Substitutions in a minibinder designed against a citrate lyase acyl carrier protein

The target is the acyl carrier protein of citrate lyase from Bacteroidota. Its binding site is largely helical, comprising the stretch from S73 to R85 and a face bearing F42, E49 and E56, with nearby loop and strand residues such as S14, S15, L72 and D92.

Target sequence: MVIKQQAQAGTFESSDMLVLVEPVSEGTGRVIELHSPVMVQFGKSIKEEINNALDEYEIKDVRLICNDKGALSATISARVETAIRRALQIQDGVLPS

Starting binder, 90 residues: NLKEELEEGNFNYEKEYKKLKSYKLEEIKNLAKYLYSDIESIIKKGKISEKKSKSYKKQLKKIIKMAKEYLKEIGKYEEVKDEFEEILNN

Co-folded model of the target and the binder:
């Protein structure tokens, strides 16, 4: 699937993750920028969760900017998927953030 | 034990528990209220599938069960009991 528009989900609040999604040129690949207070302990696992969500939608070319404030996995998954669906203009509709 | 029960599937109890222990008590007390409400809002606005909706709710319940165990361990569960039990029973 191809990212069609900028989109976001989540907030800057403690225990949340703000996820921004931006389109990039074909062939750029996945550019994932993660900022997290737990980067050393959990950065690899958080990136894995993000990539799993991208894999589900078969996204090859995207920029994600993720500002993590210690979010649990359920929050991360929900925010990333919502931002992706908004950026894809999912057939169920595009929601304002 | 609860750890083994919850690690069915892709839930990493040790990682989530370590993150949860770094939360302020107020954040843990509000976890059920805010996280549940945020996930329900995403489900409604995103019009996600029933299967995906069930998956998110199952993941949320795993987190709430883990937080319940932590709060009982530190003697603070009664402060959140009503909200946590509501989520766990729905």
């Amino acid at each position: 699937m191809v990212i069609k528009q900028q989109a976001q989900a989540g907030t800057f609040e403690s225990s949340d993750m703000l996820v921004l999604v931006e389109p990039v040129s074909e062939g750029t690949g996945r550019v994932i920028e993660l900022h997290s207070p737990v980067m050393v302990q959990f950065g690899k696992s958080i990136k894995e969760e993000i990539n799993n969500a991208l894999d589900e939608y078969e996204i090859k070319d995207v920029r994600l900017i993720c500002n993590d404030k210690g979010a649990l996995s359920a929050t991360i998954s929900a925010r990333v998927e919502t931002a992706i669906r908004r950026a894809l203009q999912i057939q169920d509709g595009v929601l304002p953030s | 034990n609860l750890k083994e029960e919850l690690e069915e599937g892709n839930f990493n109890y040790e990682k989530e528990y370590k993150k949860l222990k770094s939360y302020k008590l107020e954040e843990i007390k509000n976890l059920a209220k805010y996280l549940y409400s945020d996930i329900e809002s995403i489900i409604k606005k995103g019009k996600i599938s029933e299967k995906k909706s069930k998956s998110y709710k199952k993941q949320l319940k795993k987190i709430i069960k883990m937080a319940k165990e932590y709060l009982k361990e530190i003697g603070k569960y009664e402060e959140v009991k009503d909200e946590f039990e509501e989520i766990l029973n729905n």

All structures and outcomes here are computed, and none has been confirmed by experiment. Each round alters the baseline, the best design so far. Substitutions are always in the binder, and target residues are identified as such.

Round 1 combines E16L and K52D, which are predicted to weaken binding greatly. In the baseline, E16 hydrogen-bonds to target S73, and K52 forms salt bridges with target E56 and E81. The variant has no reliable modelled placement. Leucine's side chain cannot hydrogen-bond and aspartate would face two acids, so either change could be responsible.

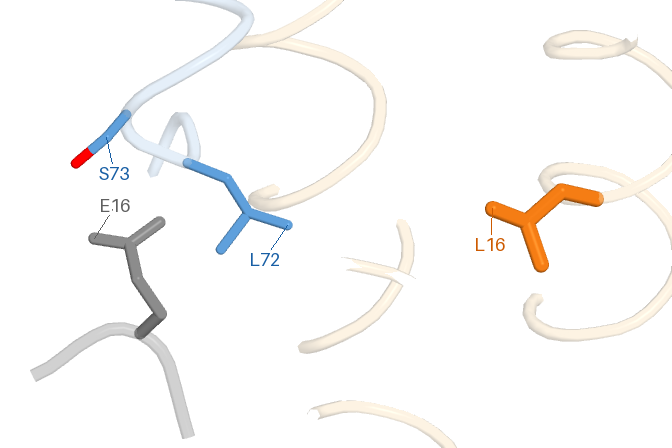
E16L near target L72 and S73, with the variant overlaid on the baseline pose, the old side chain gray, the new one orange and target residues blue. Each close-up shows one of several predicted models, with close polar atoms joined by dashes; the text counts only contacts that most of the models share.

Round 2, G46S with Y56W, gives a poorer predicted binder. The backbone of G46 hydrogen-bonds to target R85, whereas serine only grazes it. Y56 lies against target S77, A78 and E81, hydrogen-bonding to E81 and the S77 backbone. Tryptophan keeps only the E81 contacts, suggesting that its larger ring fits less well.

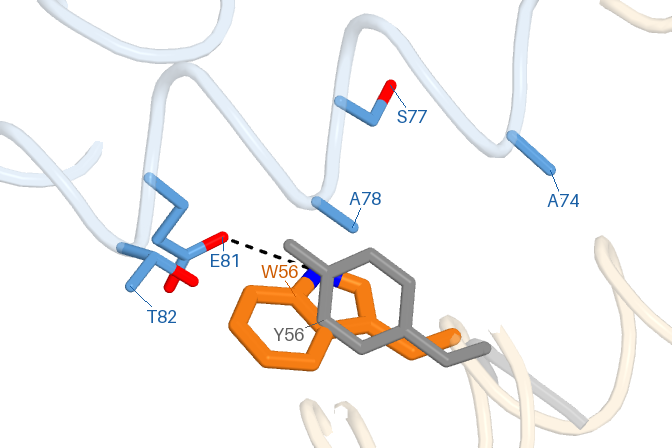
Y56W beside target S77, A78 and E81.

In round 3, K18L and E27D leave predicted binding essentially unchanged, and the baseline stays. Leucine rests against target F42 as lysine did, so a nonpolar chain may suffice there. The shorter aspartate loses the hydrogen bond from E27 to target S14, though new contacts elsewhere may compensate.

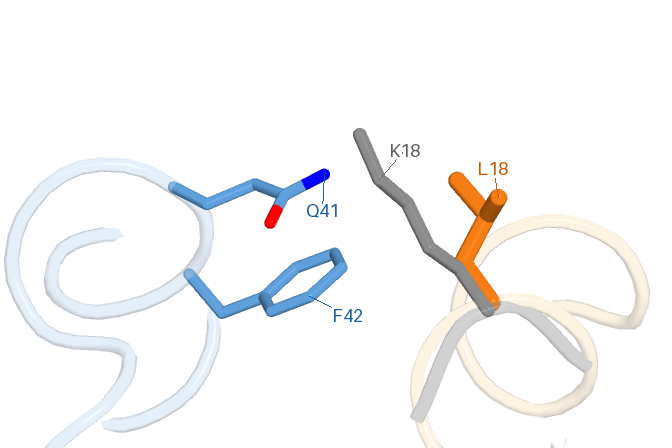
K18L beside target Q41 and F42.

Round 4 introduces I39Y and Y56E, and the variant is far less likely to bind, by the model. No dependable pose emerges. I39 only brushes target A78, and tyrosine may be too bulky in its place. Glutamate at 56 removes the aromatic ring and would bring negative charge near target E81.

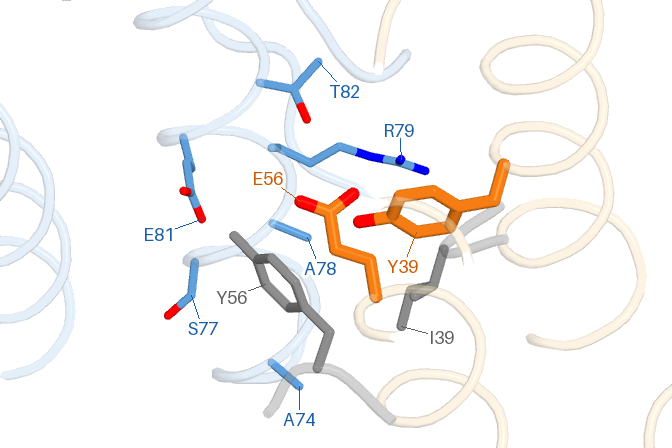
I39Y and Y56E near target S77, A78 and E81.

Round 5 pairs Y23M with I63T, which are predicted to strengthen binding greatly, and both enter the baseline. Methionine keeps the tyrosine's packing on target S15 and L72 but gives up its backbone hydrogen bonds to target G70 and L72. Threonine makes less contact than isoleucine with target L72 and A74. Meanwhile, binder E16 and L20 settle against target L72, and K18 hydrogen-bonds to target Q41. Smaller or more flexible side chains may let the binder seat better, but the contacts do not clearly explain the gain or assign it to either substitution.

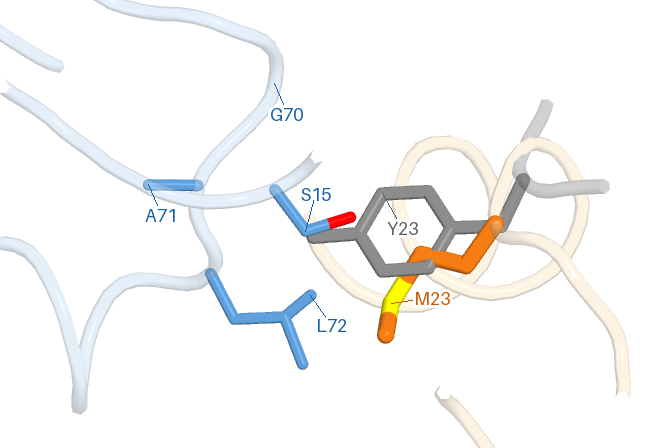
Y23M beside target S15, G70 and L72.

With K45S and K52V, round 6 yields a much poorer predicted binder. K45 packs against target V94 and shares a backbone hydrogen bond with target D92, while serine makes only glancing contact in that region. Valine at 52 still touches target E56 but cannot form either salt bridge, a plausible part of the loss.

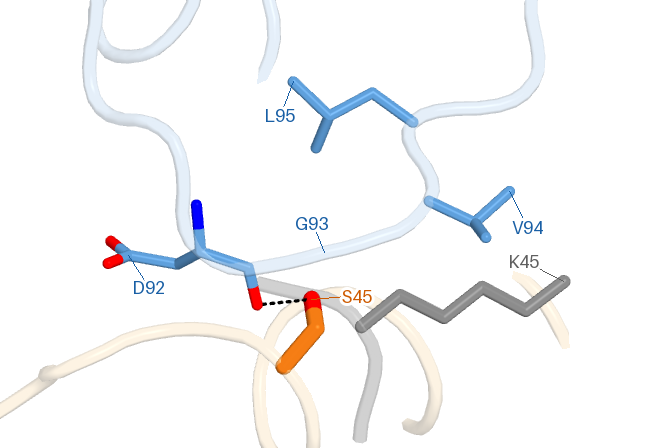
K45S near target D92, G93 and V94.

The substitutions of round 7, K18E and F84L, are predicted to weaken binding sharply. The model cannot place this variant with confidence. K18 had hydrogen-bonded to target Q41 and lain against target F42. Since leucine was tolerated there, the negative charge may be the difficulty. F84 has no persistent target contact, but changing it could disturb the binder's own fold.

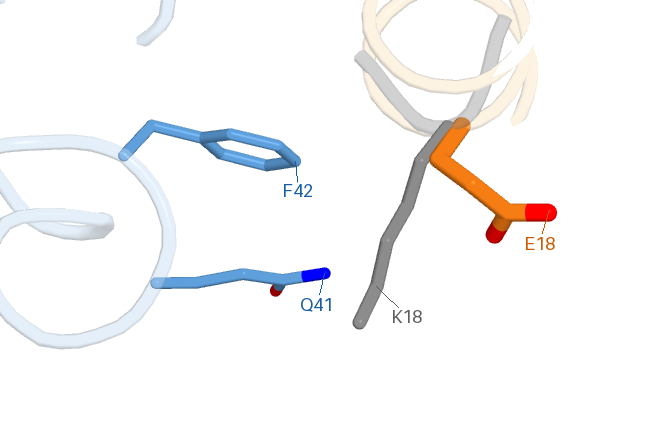
K18E near target Q41 and F42.

In round 8, K47D and K52E make the design far less likely to bind, by the model. The baseline pairs K47 with target D92, and K52 with target E56 and E81. Both reversals would turn attraction into repulsion, which may be why no convincing complex is found.

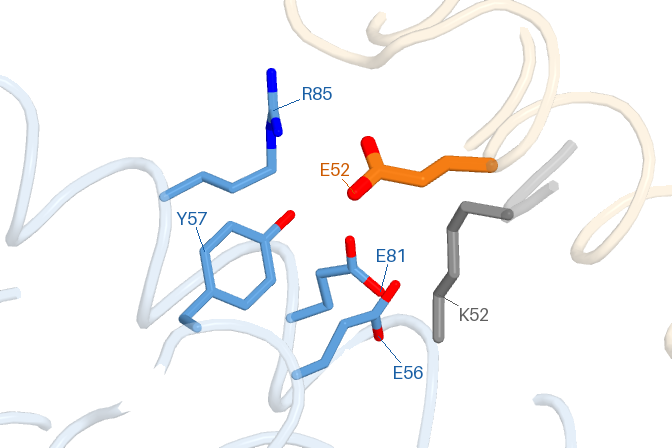
K52E near target E56, E81 and R85.

Round 9 tests L35I and G46A, producing a markedly poorer predicted binder. Isoleucine contacts target A74 just as leucine does, although its branching is less suited to a helix. Alanine touches target R85 but loses the backbone hydrogen bond that glycine made. Serine lost it too, suggesting that even a small side chain disturbs this helix end.

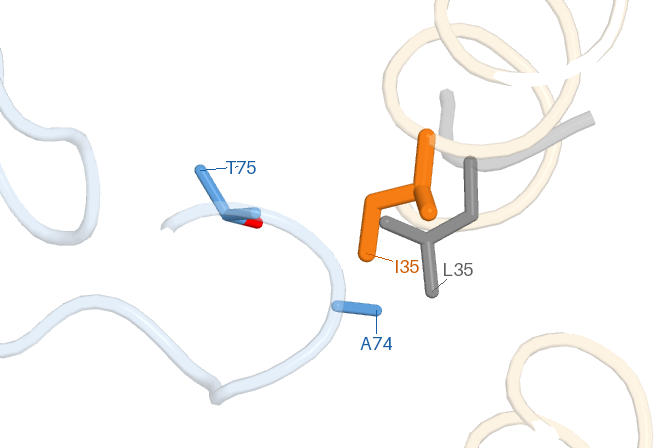
L35I beside target A74 and T75.

In round 10, I48V and Y56K are predicted to weaken binding. Both isoleucine and valine at 48 lie only loosely against target R85. Lysine at 56 hydrogen-bonds to target S77 and forms a salt bridge with target E81, but lacks the ring's packing. Binder K15 also loses its bonds to target S45 and E49. The new charge pair apparently cannot offset these losses.

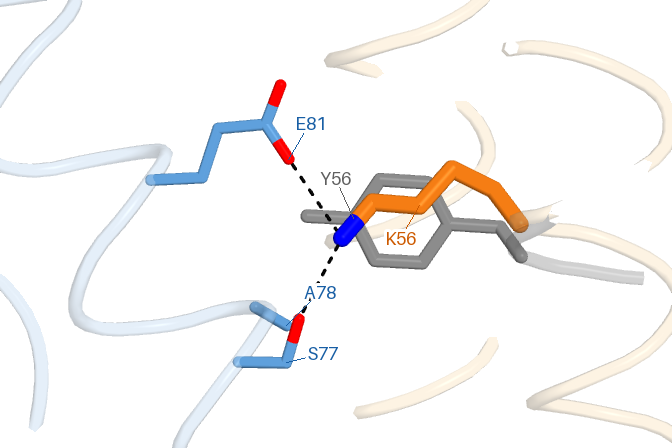
Y56K beside target S77, A78 and E81.

Round 11 brings D38L and K65R, giving a better predicted binder that becomes the baseline. D38 formed a salt bridge with target R79; leucine instead packs across target T75, A78 and R79, and binder Y34 gains contact with target T75. Neither residue at 65 holds a target contact. Nonpolar coverage of the target helix is therefore the likelier cause, though D38L is not tested alone.

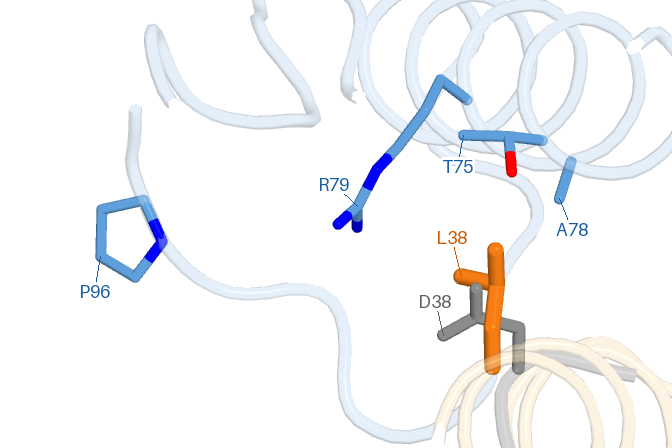
D38L beside target T75, A78 and R79.

Round 12 applies M23Y and Y34T, and the result is much less likely to bind, by the model. The restored tyrosine does not regain its original position: it meets target P37, V38, D68 and G70, leaving the methionine's partners, target S15 and L72. Threonine at 34 touches target D16 in place of T75, and binder E27 loses its hydrogen bonds to target S14 and S15. Together these changes suggest a shifted pose.

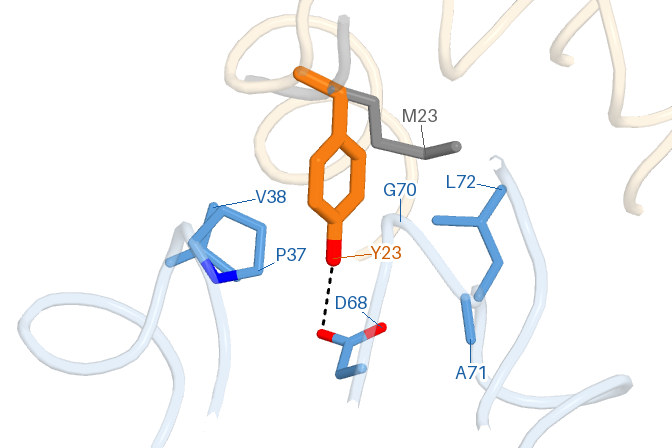
M23Y among target P37, V38, D68, G70 and L72, with the baseline binder overlaid on the new pose.

S22K and I48V, in round 13, are predicted to weaken binding substantially. S22 has no lasting target contact, and lysine only skims target V38. Valine, one carbon smaller, loses the packing of I48 against target R85, and binder K19 leaves target F42. These modest changes do not fully account for so large an effect.

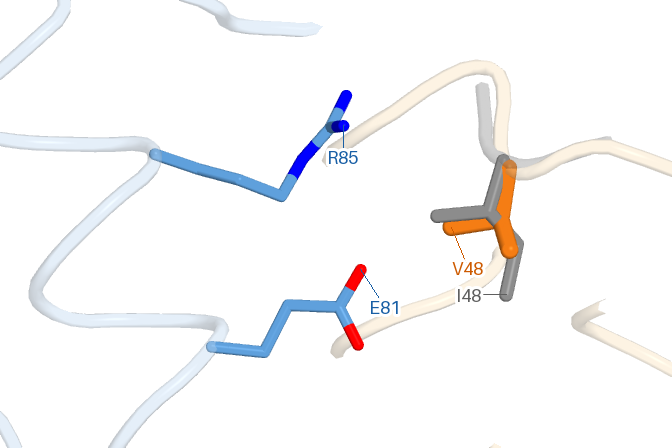
I48V near target E81 and R85.

Round 14 combines G46Y and K47N into a far poorer predicted binder. Its position on the target is unresolved. Tyrosine would add bulk where glycine approaches target R85, and neutral asparagine cannot keep the salt bridge from K47 to target D92.

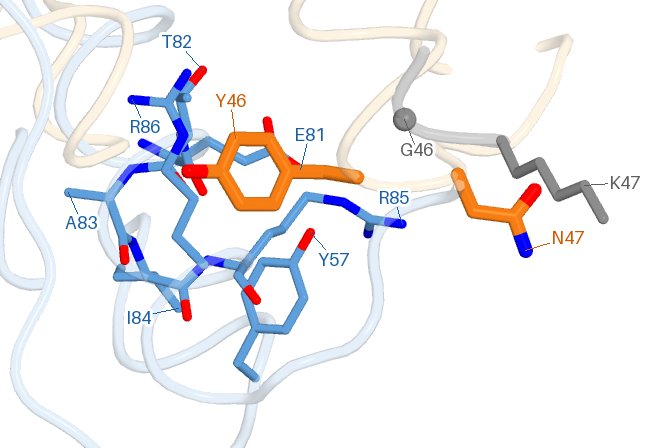
G46Y and K47N near target E81, T82 and R85, with the variant overlaid on the baseline pose.

In round 15, K47F and Y56S leave the design much less likely to bind, by the model. Again there is no trustworthy pose. Phenylalanine offers target D92 no complementary charge, and serine is probably too short to cover target S77, A78 and E81 as tyrosine does.

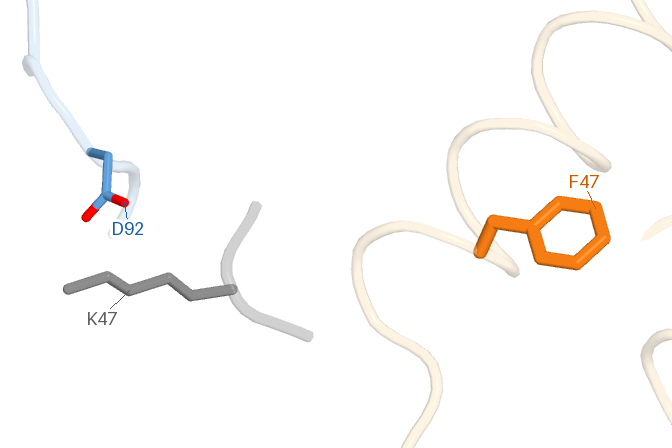
K47F near target D92, with the variant overlaid on the baseline pose.

Round 16 makes Y34N and L35I, which are predicted to weaken binding severely. Asparagine leaves target T75, contacting target D16 and the backbone of target S14 instead. Isoleucine loses the leucine's packing on target A74 and scarcely reaches T75. Binder E27 loses its hydrogen bonds to target S14 and S15, as it did in the Y34T variant, so the ring at 34 may help hold this region in register.

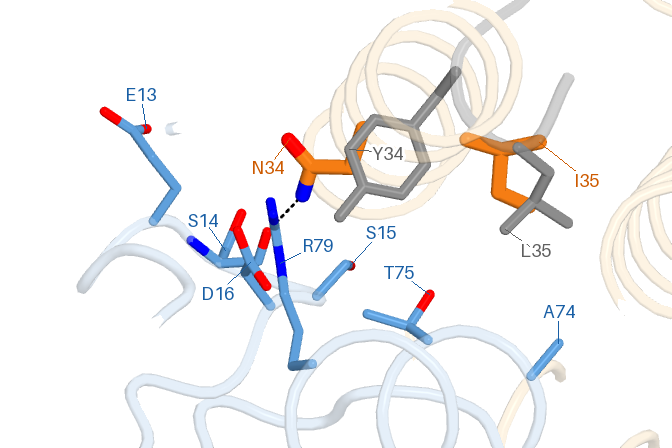
Y34N and L35I near target S14, D16, A74 and T75.

The best design overall is that of round 11, carrying Y23M, D38L, I63T and K65R. It is a far better predicted binder than the starting design, and its interface is modelled with confidence.

Final binder: NLKEELEEGNFNYEKEYKKLKSMKLEEIKNLAKYLYSLIESIIKKGKISEKKSKSYKKQLKKTIRMAKEYLKEIGKYEEVKDEFEEILNN

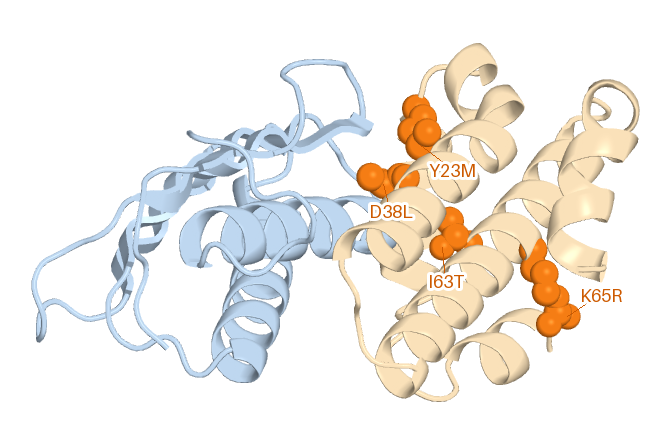
The final complex, with the target pale blue, the binder pale orange and side chains that differ from the start as orange spheres.

Because every round changes two residues, preferences at single positions remain inferences. The predictions favor nonpolar and aromatic coverage of the target surface from L72 to E81: binder M23 and L31 on L72, Y34 on T75, L35 on A74, L38 across T75, A78 and R79, and I42 on A78. Binder Y56 both packs and hydrogen-bonds at target S77 and E81, and every variant replacing it is a poorer predicted binder. The smaller threonine at binder position 63 is favored in combination with M23.

Around this patch, the predictions favor lysines facing the target's acids, with binder K15 at E49, K47 at D92, and K52 between E56 and E81. Binder E16 and E27 supply hydrogen bonds to target S73 and to target S14 and S15, respectively, while lysine or leucine at binder position 18 can cover target F42. Beside target R85, the favored binder residues are glycine at 46 and isoleucine at 48. The predictions argue against acids at binder positions 18, 47, 52 and 56, any side chain at 46, small polar residues at 34, isoleucine at 35 and valine at 48.